The target is LYR motif-containing protein 2, from Mollusca.

Target sequence: MSRRLPKNVMTLERFMLRAEVLKLYKQMLRLVRKIPDQNQRQQLQNFIRQDFELNKSIEDEQAIRMNLMRGKNSMKELERTVNLAQ

Starting binder: SFIEALRSLLEKAIEYRKSGGANSKEEREAIDKIISIARVILESDDIDEDDEEMVADLMEIFAAFADDD

In silico complex, binder last:
């Protein structure tokens, strides 16, 4: 019965997608901090931040879902990079 | 402080979820998402304006759910 959201908030589904995007971004930054080489770490942090800045303005739900899939694939590649730097 | 407010939000959201306050599947999923992202932000080393905006939205959404039945 009571399923209303504040009017100045996007639809609940859109909000949940934006939260997933920010969560992925934060998780990627956390993983990058494990990289011991300072130059490589800094370059990856800057790239991840720039990619997030570009994506956070996207309003199309399908585009957001596609970018989440790419981000999850990028996360897998980042995990491999971090593991190899051991 | 921001961190204290975020910890308070997380604690309230967990208690609300455990107490059965979320009555619909959609509400339960939203509260679970609030809990998940709040934890990720708390664990991050770099908190910025995007985090602050997200937390403000989380607080507003949670208050809307918690003030309803």
């Amino acid at each position: 019965m009571s399923r209303r959201l504040p009017k100045n908030v996007m639809t609940l589904e859109r909000f949940m997608l934006r939260a997933e995007v920010l969560k992925l971004y934060k998780q990627m930054l956390r993983l990058v901090r494990k990289i011991p080489d300072q130059n490589q770490r800094q370059q990856l942090q800057n790239f991840i931040r720039q990619d997030f800045e570009l994506n956070k303005s996207i309003e199309d739900e399908q585009a957001i879902r596609m970018n989440l899939m790419r981000g999850k694939n990028s996360m897998k590649e980042l995990e491999r990079t971090v593991n190899l730097a051991q | 402080s921001f961190i204290e407010a975020l910890r308070s939000l997380l604690e309230k959201a967990i208690e609300y979820r455990k107490s059965g306050g979320a009555n619909s599947k959609e509400e339960r999923e939203a509260i679970d998402k609030i809990i998940s992202i709040a934890r990720v932000i708390l664990e991050s080393d770099d908190i910025d304006e995007d985090d602050e905006e997200m937390v403000a939205d989380l607080m507003e959404i949670f208050a809307a759910f918690a003030d309803d039945d």

All structures and binding outcomes here come from computation, and none has been measured.

What happens when the starting binder takes Val40Ala, Glu43Leu, Asp46Asn and Ile47Gly together?

Prediction: Binding is reduced. Val40 rested against target Lys23 and Lys26, Glu43 formed a salt bridge with target Arg30, and Asp46 paired with target Arg33 while making a backbone hydrogen bond to Lys26. None of the replacements keeps a steady contact, position 47 has none either way, and the binder shifts. Removing acids that face basic residues may be costly. The starting design remains the current lead.

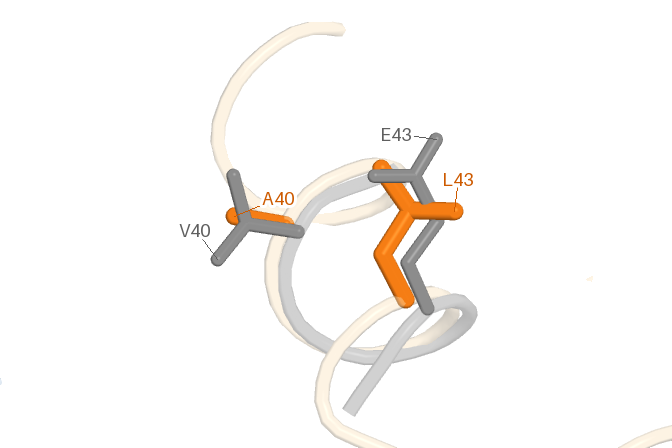
Val40Ala and Glu43Leu, with the old binder laid onto the new pose, old side chains gray, new ones orange, and no target residues (blue in other close-ups) near enough to draw. Here and below, any dashes link polar atoms that lie close in one sampled model; a bond that most other predictions lack is treated as absent in the text.

Does Glu60Asp make a difference?

Prediction: Affinity is essentially unchanged. Binder Glu60 only grazes target Pro6, Asn8 and Val9, and the shorter aspartate has no lasting contact, so there was probably little to lose. The swap is not kept.

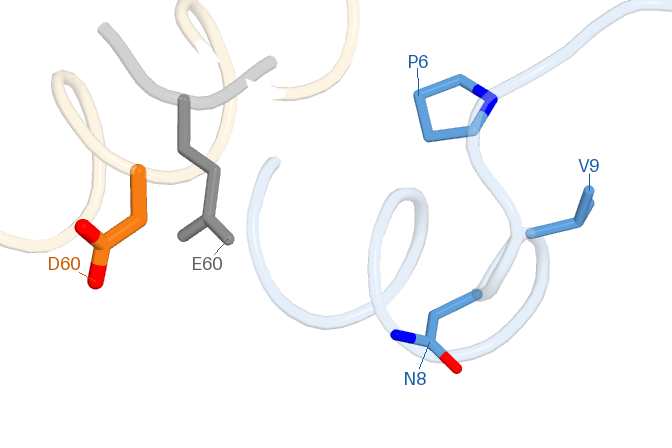
Glu60Asp beside target Pro6, Asn8 and Val9.

How does a mutant with Ser36Trp, Ile47Leu, Asp50Trp and Met54Leu fare?

Prediction: It binds far worse, and cannot be placed reliably on the target. In the current lead, Ser36 hydrogen-bonds to target Lys23, Asp50 pairs with target Lys56, and Met54 lies among target Phe15, Arg18, Ala19 and Leu22; Ile47 has no steady partner. Bulky rings at small polar sites could be disruptive, though no single swap can be blamed.

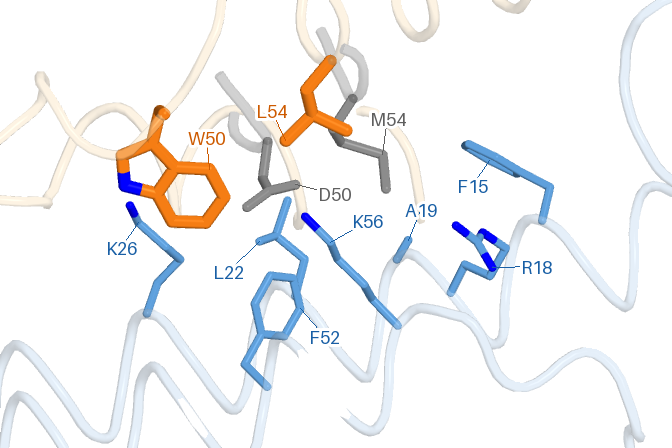
Asp50Trp and Met54Leu laid onto the earlier pose, with target residues including Phe15, Leu22, Phe52 and Lys56.

What does Asp46Glu do on its own?

Prediction: Affinity is higher. This binder loop residue keeps its backbone hydrogen bond to target Lys26, while its salt bridge moves from target Arg33 to Arg49. The longer side chain carries the same charge and may meet an arginine at a more comfortable angle. This mutant becomes the current lead.

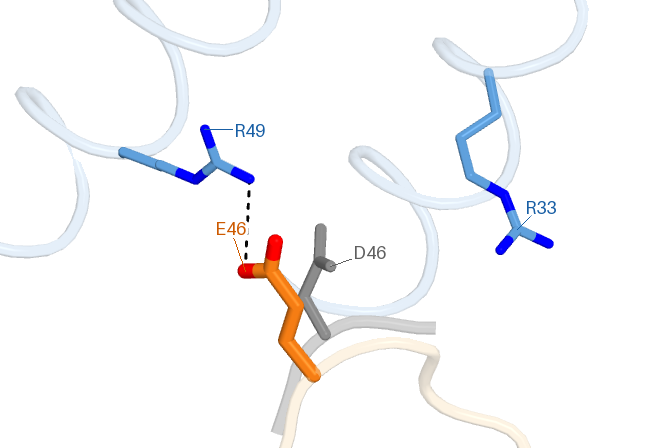
Asp46Glu with target Arg33 and Arg49.

What is the effect of Ile41Phe?

Prediction: The mutant is a much poorer binder, with no dependable pose. Ile41, in the binder's second helix, only brushes target Leu22. So light a contact does not explain the loss, although a rigid ring might crowd the interface or the binder's own core.

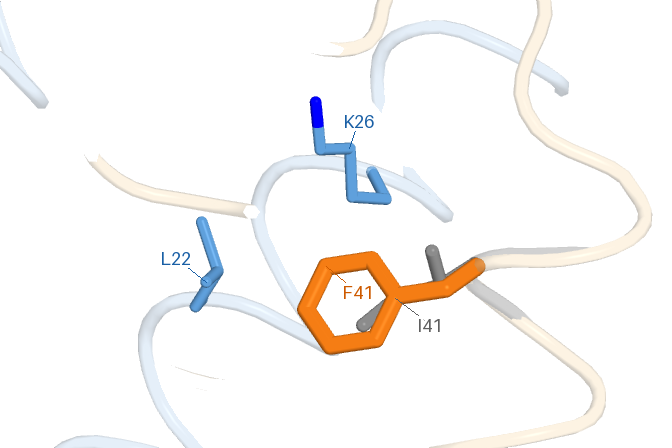
Ile41Phe near target Leu22 and Lys26.

And Leu58Ala, in the binder's third helix?

Prediction: Binding is improved. Alanine still touches target Phe15, as leucine did, and binder Ile34 now reaches that ring too, while binder Lys33 gains contact with target Ala19. The smaller side chain may let the helices settle more closely around Phe15. The swap joins Asp46Glu in the current lead.

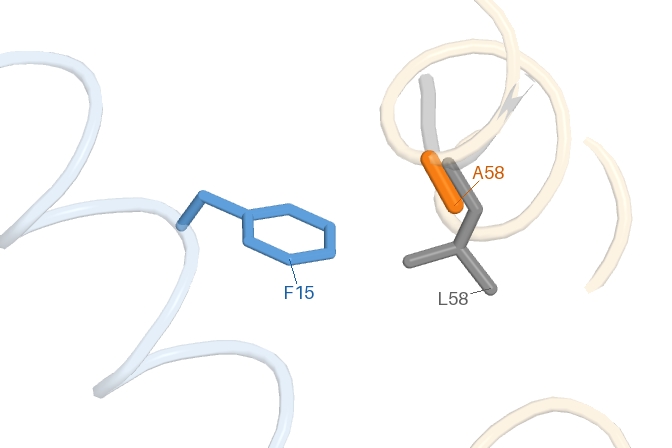
Leu58Ala against target Phe15.

What comes of combining Ala30Arg, Ile37Thr, Glu43His and Glu46Arg?

Prediction: Affinity is far lower, and the binder's position becomes uncertain. In the current lead, Ala30 skims target Leu12 and Met16, Ile37 sits against target Leu22 and Lys23, and Glu43 and Glu46 pair with target Arg30 and Arg49. Adding positive charge against a basic surface and making a nonpolar contact polar are both plausible causes.

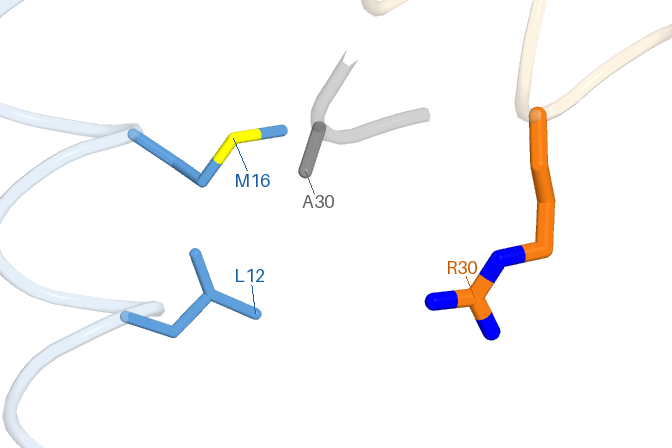
Ala30Arg laid onto the earlier pose, beside target Leu12 and Met16.

How does Val40Ala behave alone?

Prediction: Binding is about the same. Valine leans on target Lys23 and Lys26, whereas alanine only just reaches them. That packing appears dispensable, which suggests this swap was not the main problem in the first mutant. The current lead keeps Val40.

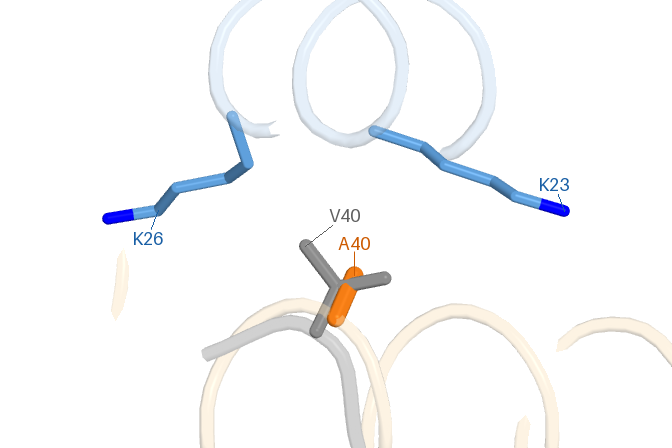
Val40Ala with target Lys23 and Lys26.

What about Glu26Arg, Val40Ile, Ile41Val and Asp68Met?

Prediction: This mutant binds worse. Binder Arg26 gains a contact with target Leu12, Ile40 still meets target Lys23 and Lys26, and Val41 stays at the fringe of target Leu22. Met68 touches target Arg3 and Leu5 but cannot form the salt bridge that Asp68 made with Arg3. That lost pairing and the more positive overall charge may outweigh the added packing.

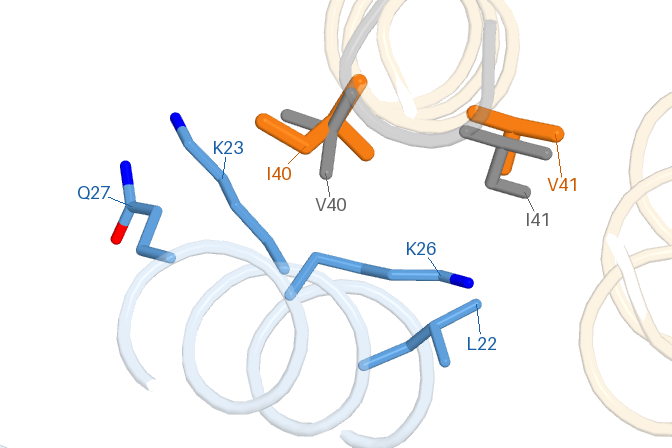
Val40Ile and Ile41Val near target Leu22, Lys23, Lys26 and Gln27.

Where do Ala30Val, Lys33Arg, Ser36Phe and Ile61Met leave the binder?

Prediction: Binding is sharply reduced. Val30 rests on target Leu12, Arg33 preserves the lysine's salt bridge to target Glu20, and Met61 covers target Leu12 and Phe15 as isoleucine did. Phe36, however, replaces the hydrogen bond to target Lys23 with simple packing, and binder Ile37 loses touch with that lysine. Position 36 is a suspect, though this mutant does not isolate it.

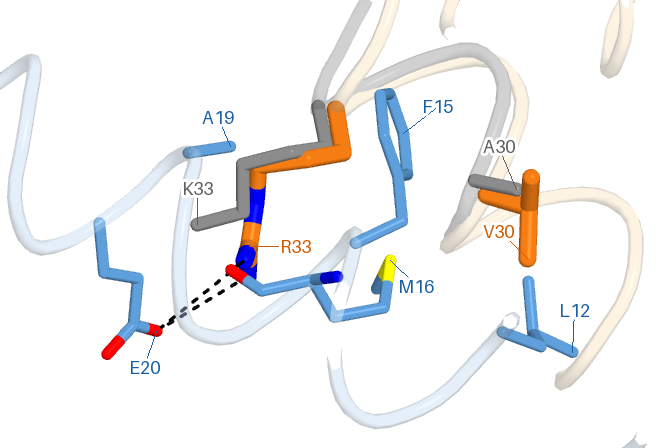
Lys33Arg and Ala30Val with target Leu12, Phe15, Met16, Ala19 and Glu20.

What follows from Lys33Leu, Ile37Val, Val40Ala and Glu53Arg?

Prediction: The result is a better binder. Leu33 gives up the salt bridge to target Glu20 and lies across Met16, Ala19 and Glu20. Val37 adds target Ala19 to its contacts with Leu22 and Lys23, and Ala40 still meets target Lys23 and Lys26. Binder Arg53 grazes target Arg18, and binder Phe65 picks up target Leu12. Compact nonpolar side chains may fit this stretch of helix more snugly, but the credit belongs to the set. All four swaps enter the current lead.

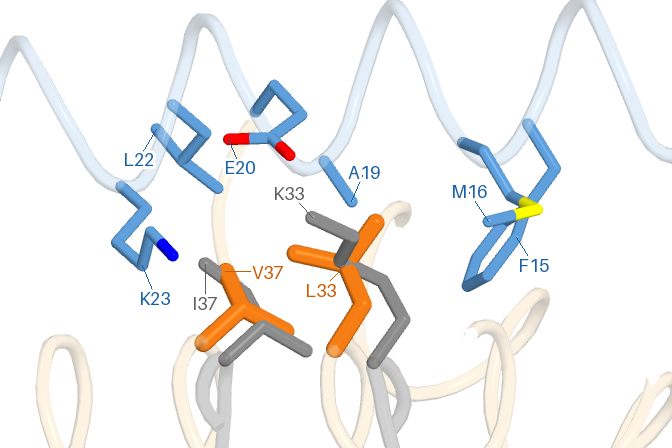
Lys33Leu and Ile37Val with target Met16, Ala19, Glu20, Leu22 and Lys23.

Does Ile3Arg, in the binder's first helix, matter?

Prediction: Affinity hardly changes. Neither side chain holds a contact with the target. The salt bridge from binder Glu46 to target Arg49 disappears, hinting that this pairing is not essential. The swap is left behind.

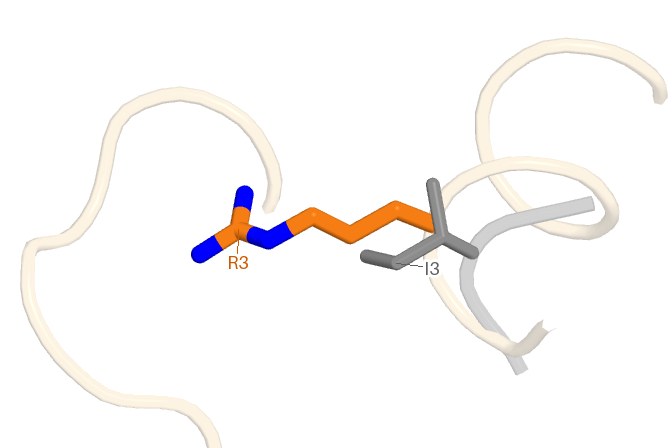
Ile3Arg, with no target residue close enough to draw.

How do Glu46Asp, Met54Glu, Ala58Leu and Ala66Ile work out together?

Prediction: The mutant binds much worse. Asp46 retains the links to target Lys26 and Arg49, and position 66 stays off the interface. Glu54 forms a salt bridge with target Arg18 but loses methionine's contact with Phe15. Leu58 still touches Phe15, while binder Ile34 no longer does. A charge in a largely nonpolar patch could be responsible, along with the reversal of two earlier favorable swaps.

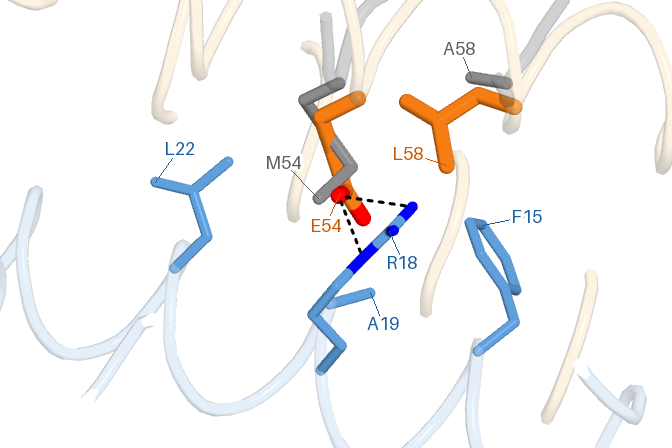
Met54Glu and Ala58Leu with target Phe15, Arg18, Ala19 and Leu22.

What if the swaps are Leu33Ser, Glu46Asp, Met54Asp and Phe62Leu?

Prediction: Affinity is much lower, and no trustworthy pose emerges. Leu33 and Met54 cover the target's nonpolar strip around Phe15, Met16, Ala19 and Leu22, which short polar side chains would probably cover poorly. The acid at binder position 46 is also shortened, and Phe62, though without a steady target contact, might support the fold.

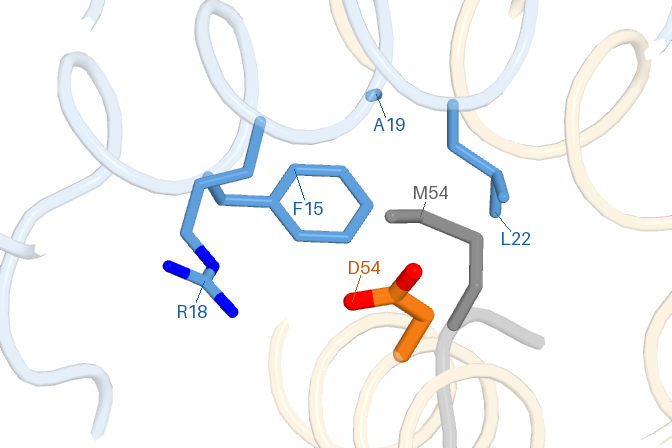
Met54Asp with target Phe15, Arg18, Ala19 and Leu22.

What does Ser36Tyr do by itself?

Prediction: Binding is greatly reduced. Tyrosine lies against target Lys23 in place of serine's hydrogen bond. Binder Val37 loses target Leu22 and Lys23, and binder Ala40 loses target Lys26, as though the ring props the helices apart.

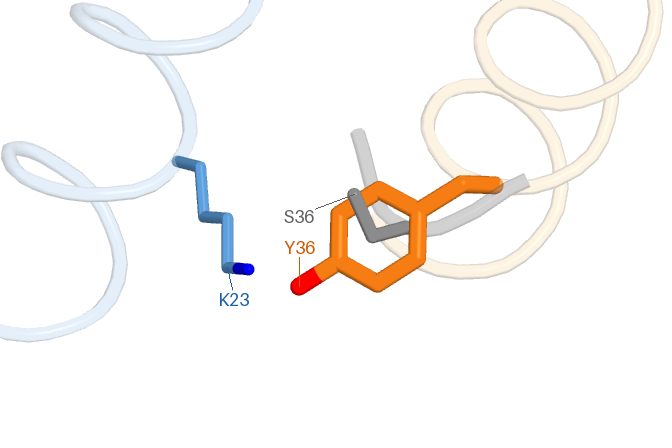
Ser36Tyr beside target Lys23.

And Ser36Trp by itself?

Prediction: It too is a far poorer binder. Tryptophan touches target Lys23, Lys26 and Gln27, and binder Ser44 gains a hydrogen bond to Lys26. Yet serine's bond to Lys23 is gone, and binder Val37 again parts from Leu22 and Lys23. Every aromatic tried here accompanies a large loss, suggesting that the site needs a small polar residue.

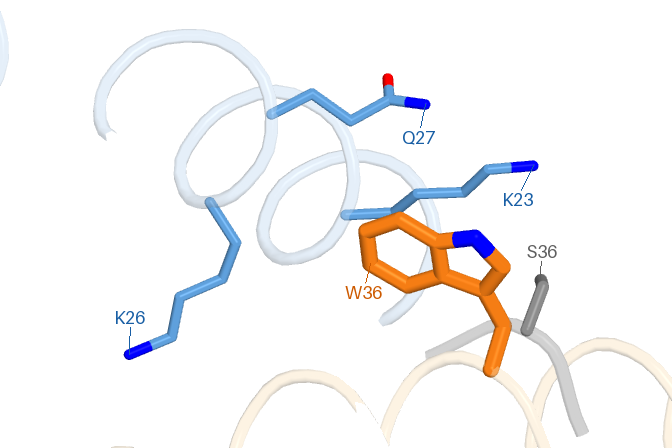
Ser36Trp with target Lys23, Lys26 and Gln27.

What is the outcome of Ser24Gln?

Prediction: Affinity falls steeply, and the complex has no reliable arrangement. Ser24 sits in a binder loop with no steady target partner, so the contacts offer no explanation. It may help shape the turn into the second helix.

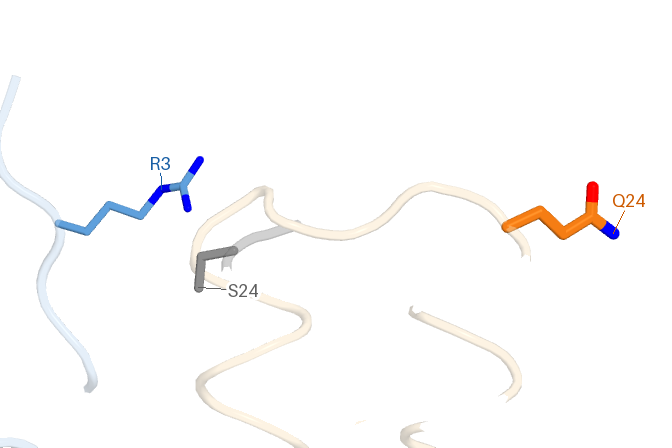
Ser24Gln laid onto the earlier pose, near target Arg3.

How is binding affected by Ala38Ser?

Prediction: It is practically unchanged. Neither residue at this second-helix position engages the target, and binder Phe65 loses its contact with target Leu5 at no evident cost. The current lead stands.

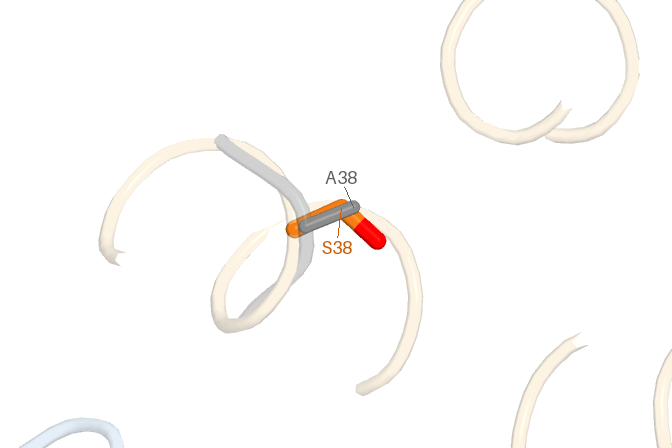
Ala38Ser, with no target residue within drawing range.

What does Asp50Pro bring?

Prediction: The mutant binds far worse. Proline keeps the contact with target Phe52 and removes a like-charge encounter with target Glu53, but forfeits the salt bridge to Lys56. Binder Val37 also slips off target Leu22 and Lys23. The lost charge pair, or proline's constraint on the third helix, may unsettle the wider interface.

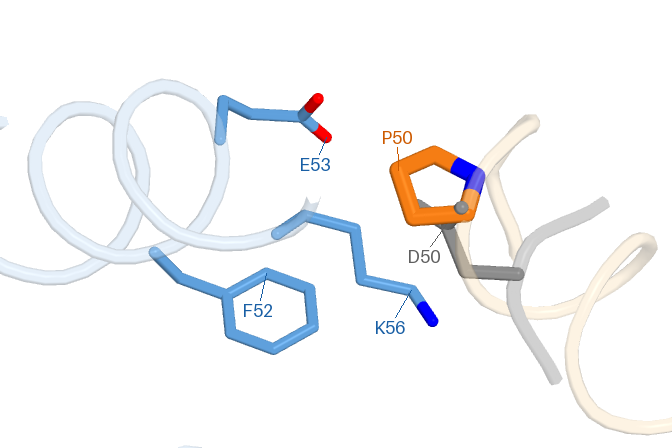
Asp50Pro with target Phe52, Glu53 and Lys56.

The best design overall carries Lys33Leu, Ile37Val, Val40Ala, Asp46Glu, Glu53Arg and Leu58Ala. It is predicted to bind far better than the starting binder, with a confidently modelled interface.

Final binder: SFIEALRSLLEKAIEYRKSGGANSKEEREAIDLIISVARAILESDEIDEDDERMVADAMEIFAAFADDD

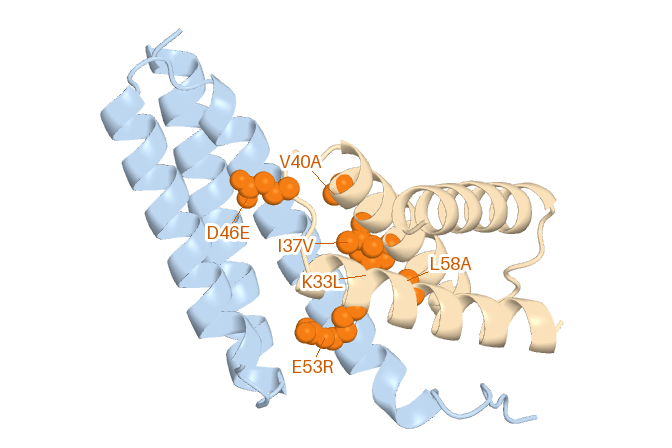
The whole final complex, with the target pale blue, the binder pale orange and the side chains that differ from the start as orange spheres.

For this target, the predictions favor a close-fitting nonpolar center on the binder's second and third helices. Binder Leu33, Ile34, Val37, Met54, Ala58, Ile61 and Phe65 cover target Leu12, Phe15, Met16, Ala19 and Leu22. Alanine does better than leucine at position 58 and is sufficient at 40. Position 36 is best left as serine, hydrogen-bonded to target Lys23.

Around that center, the predictions favor acids facing the target's basic residues: binder Glu43 with Arg30, Asp45 with Arg33, Glu46 with Arg49, Asp50 with Lys56, Asp51 with Lys26 and Asp57 with Arg18. At position 46, glutamate is preferred to aspartate.

The single swaps to avoid are aromatic rings at binder positions 36 and 41, proline at 50 and glutamine at 24. Acids at 54 and the removal of acids at 43 and 46 also look unfavorable, though that evidence comes only from combined swaps.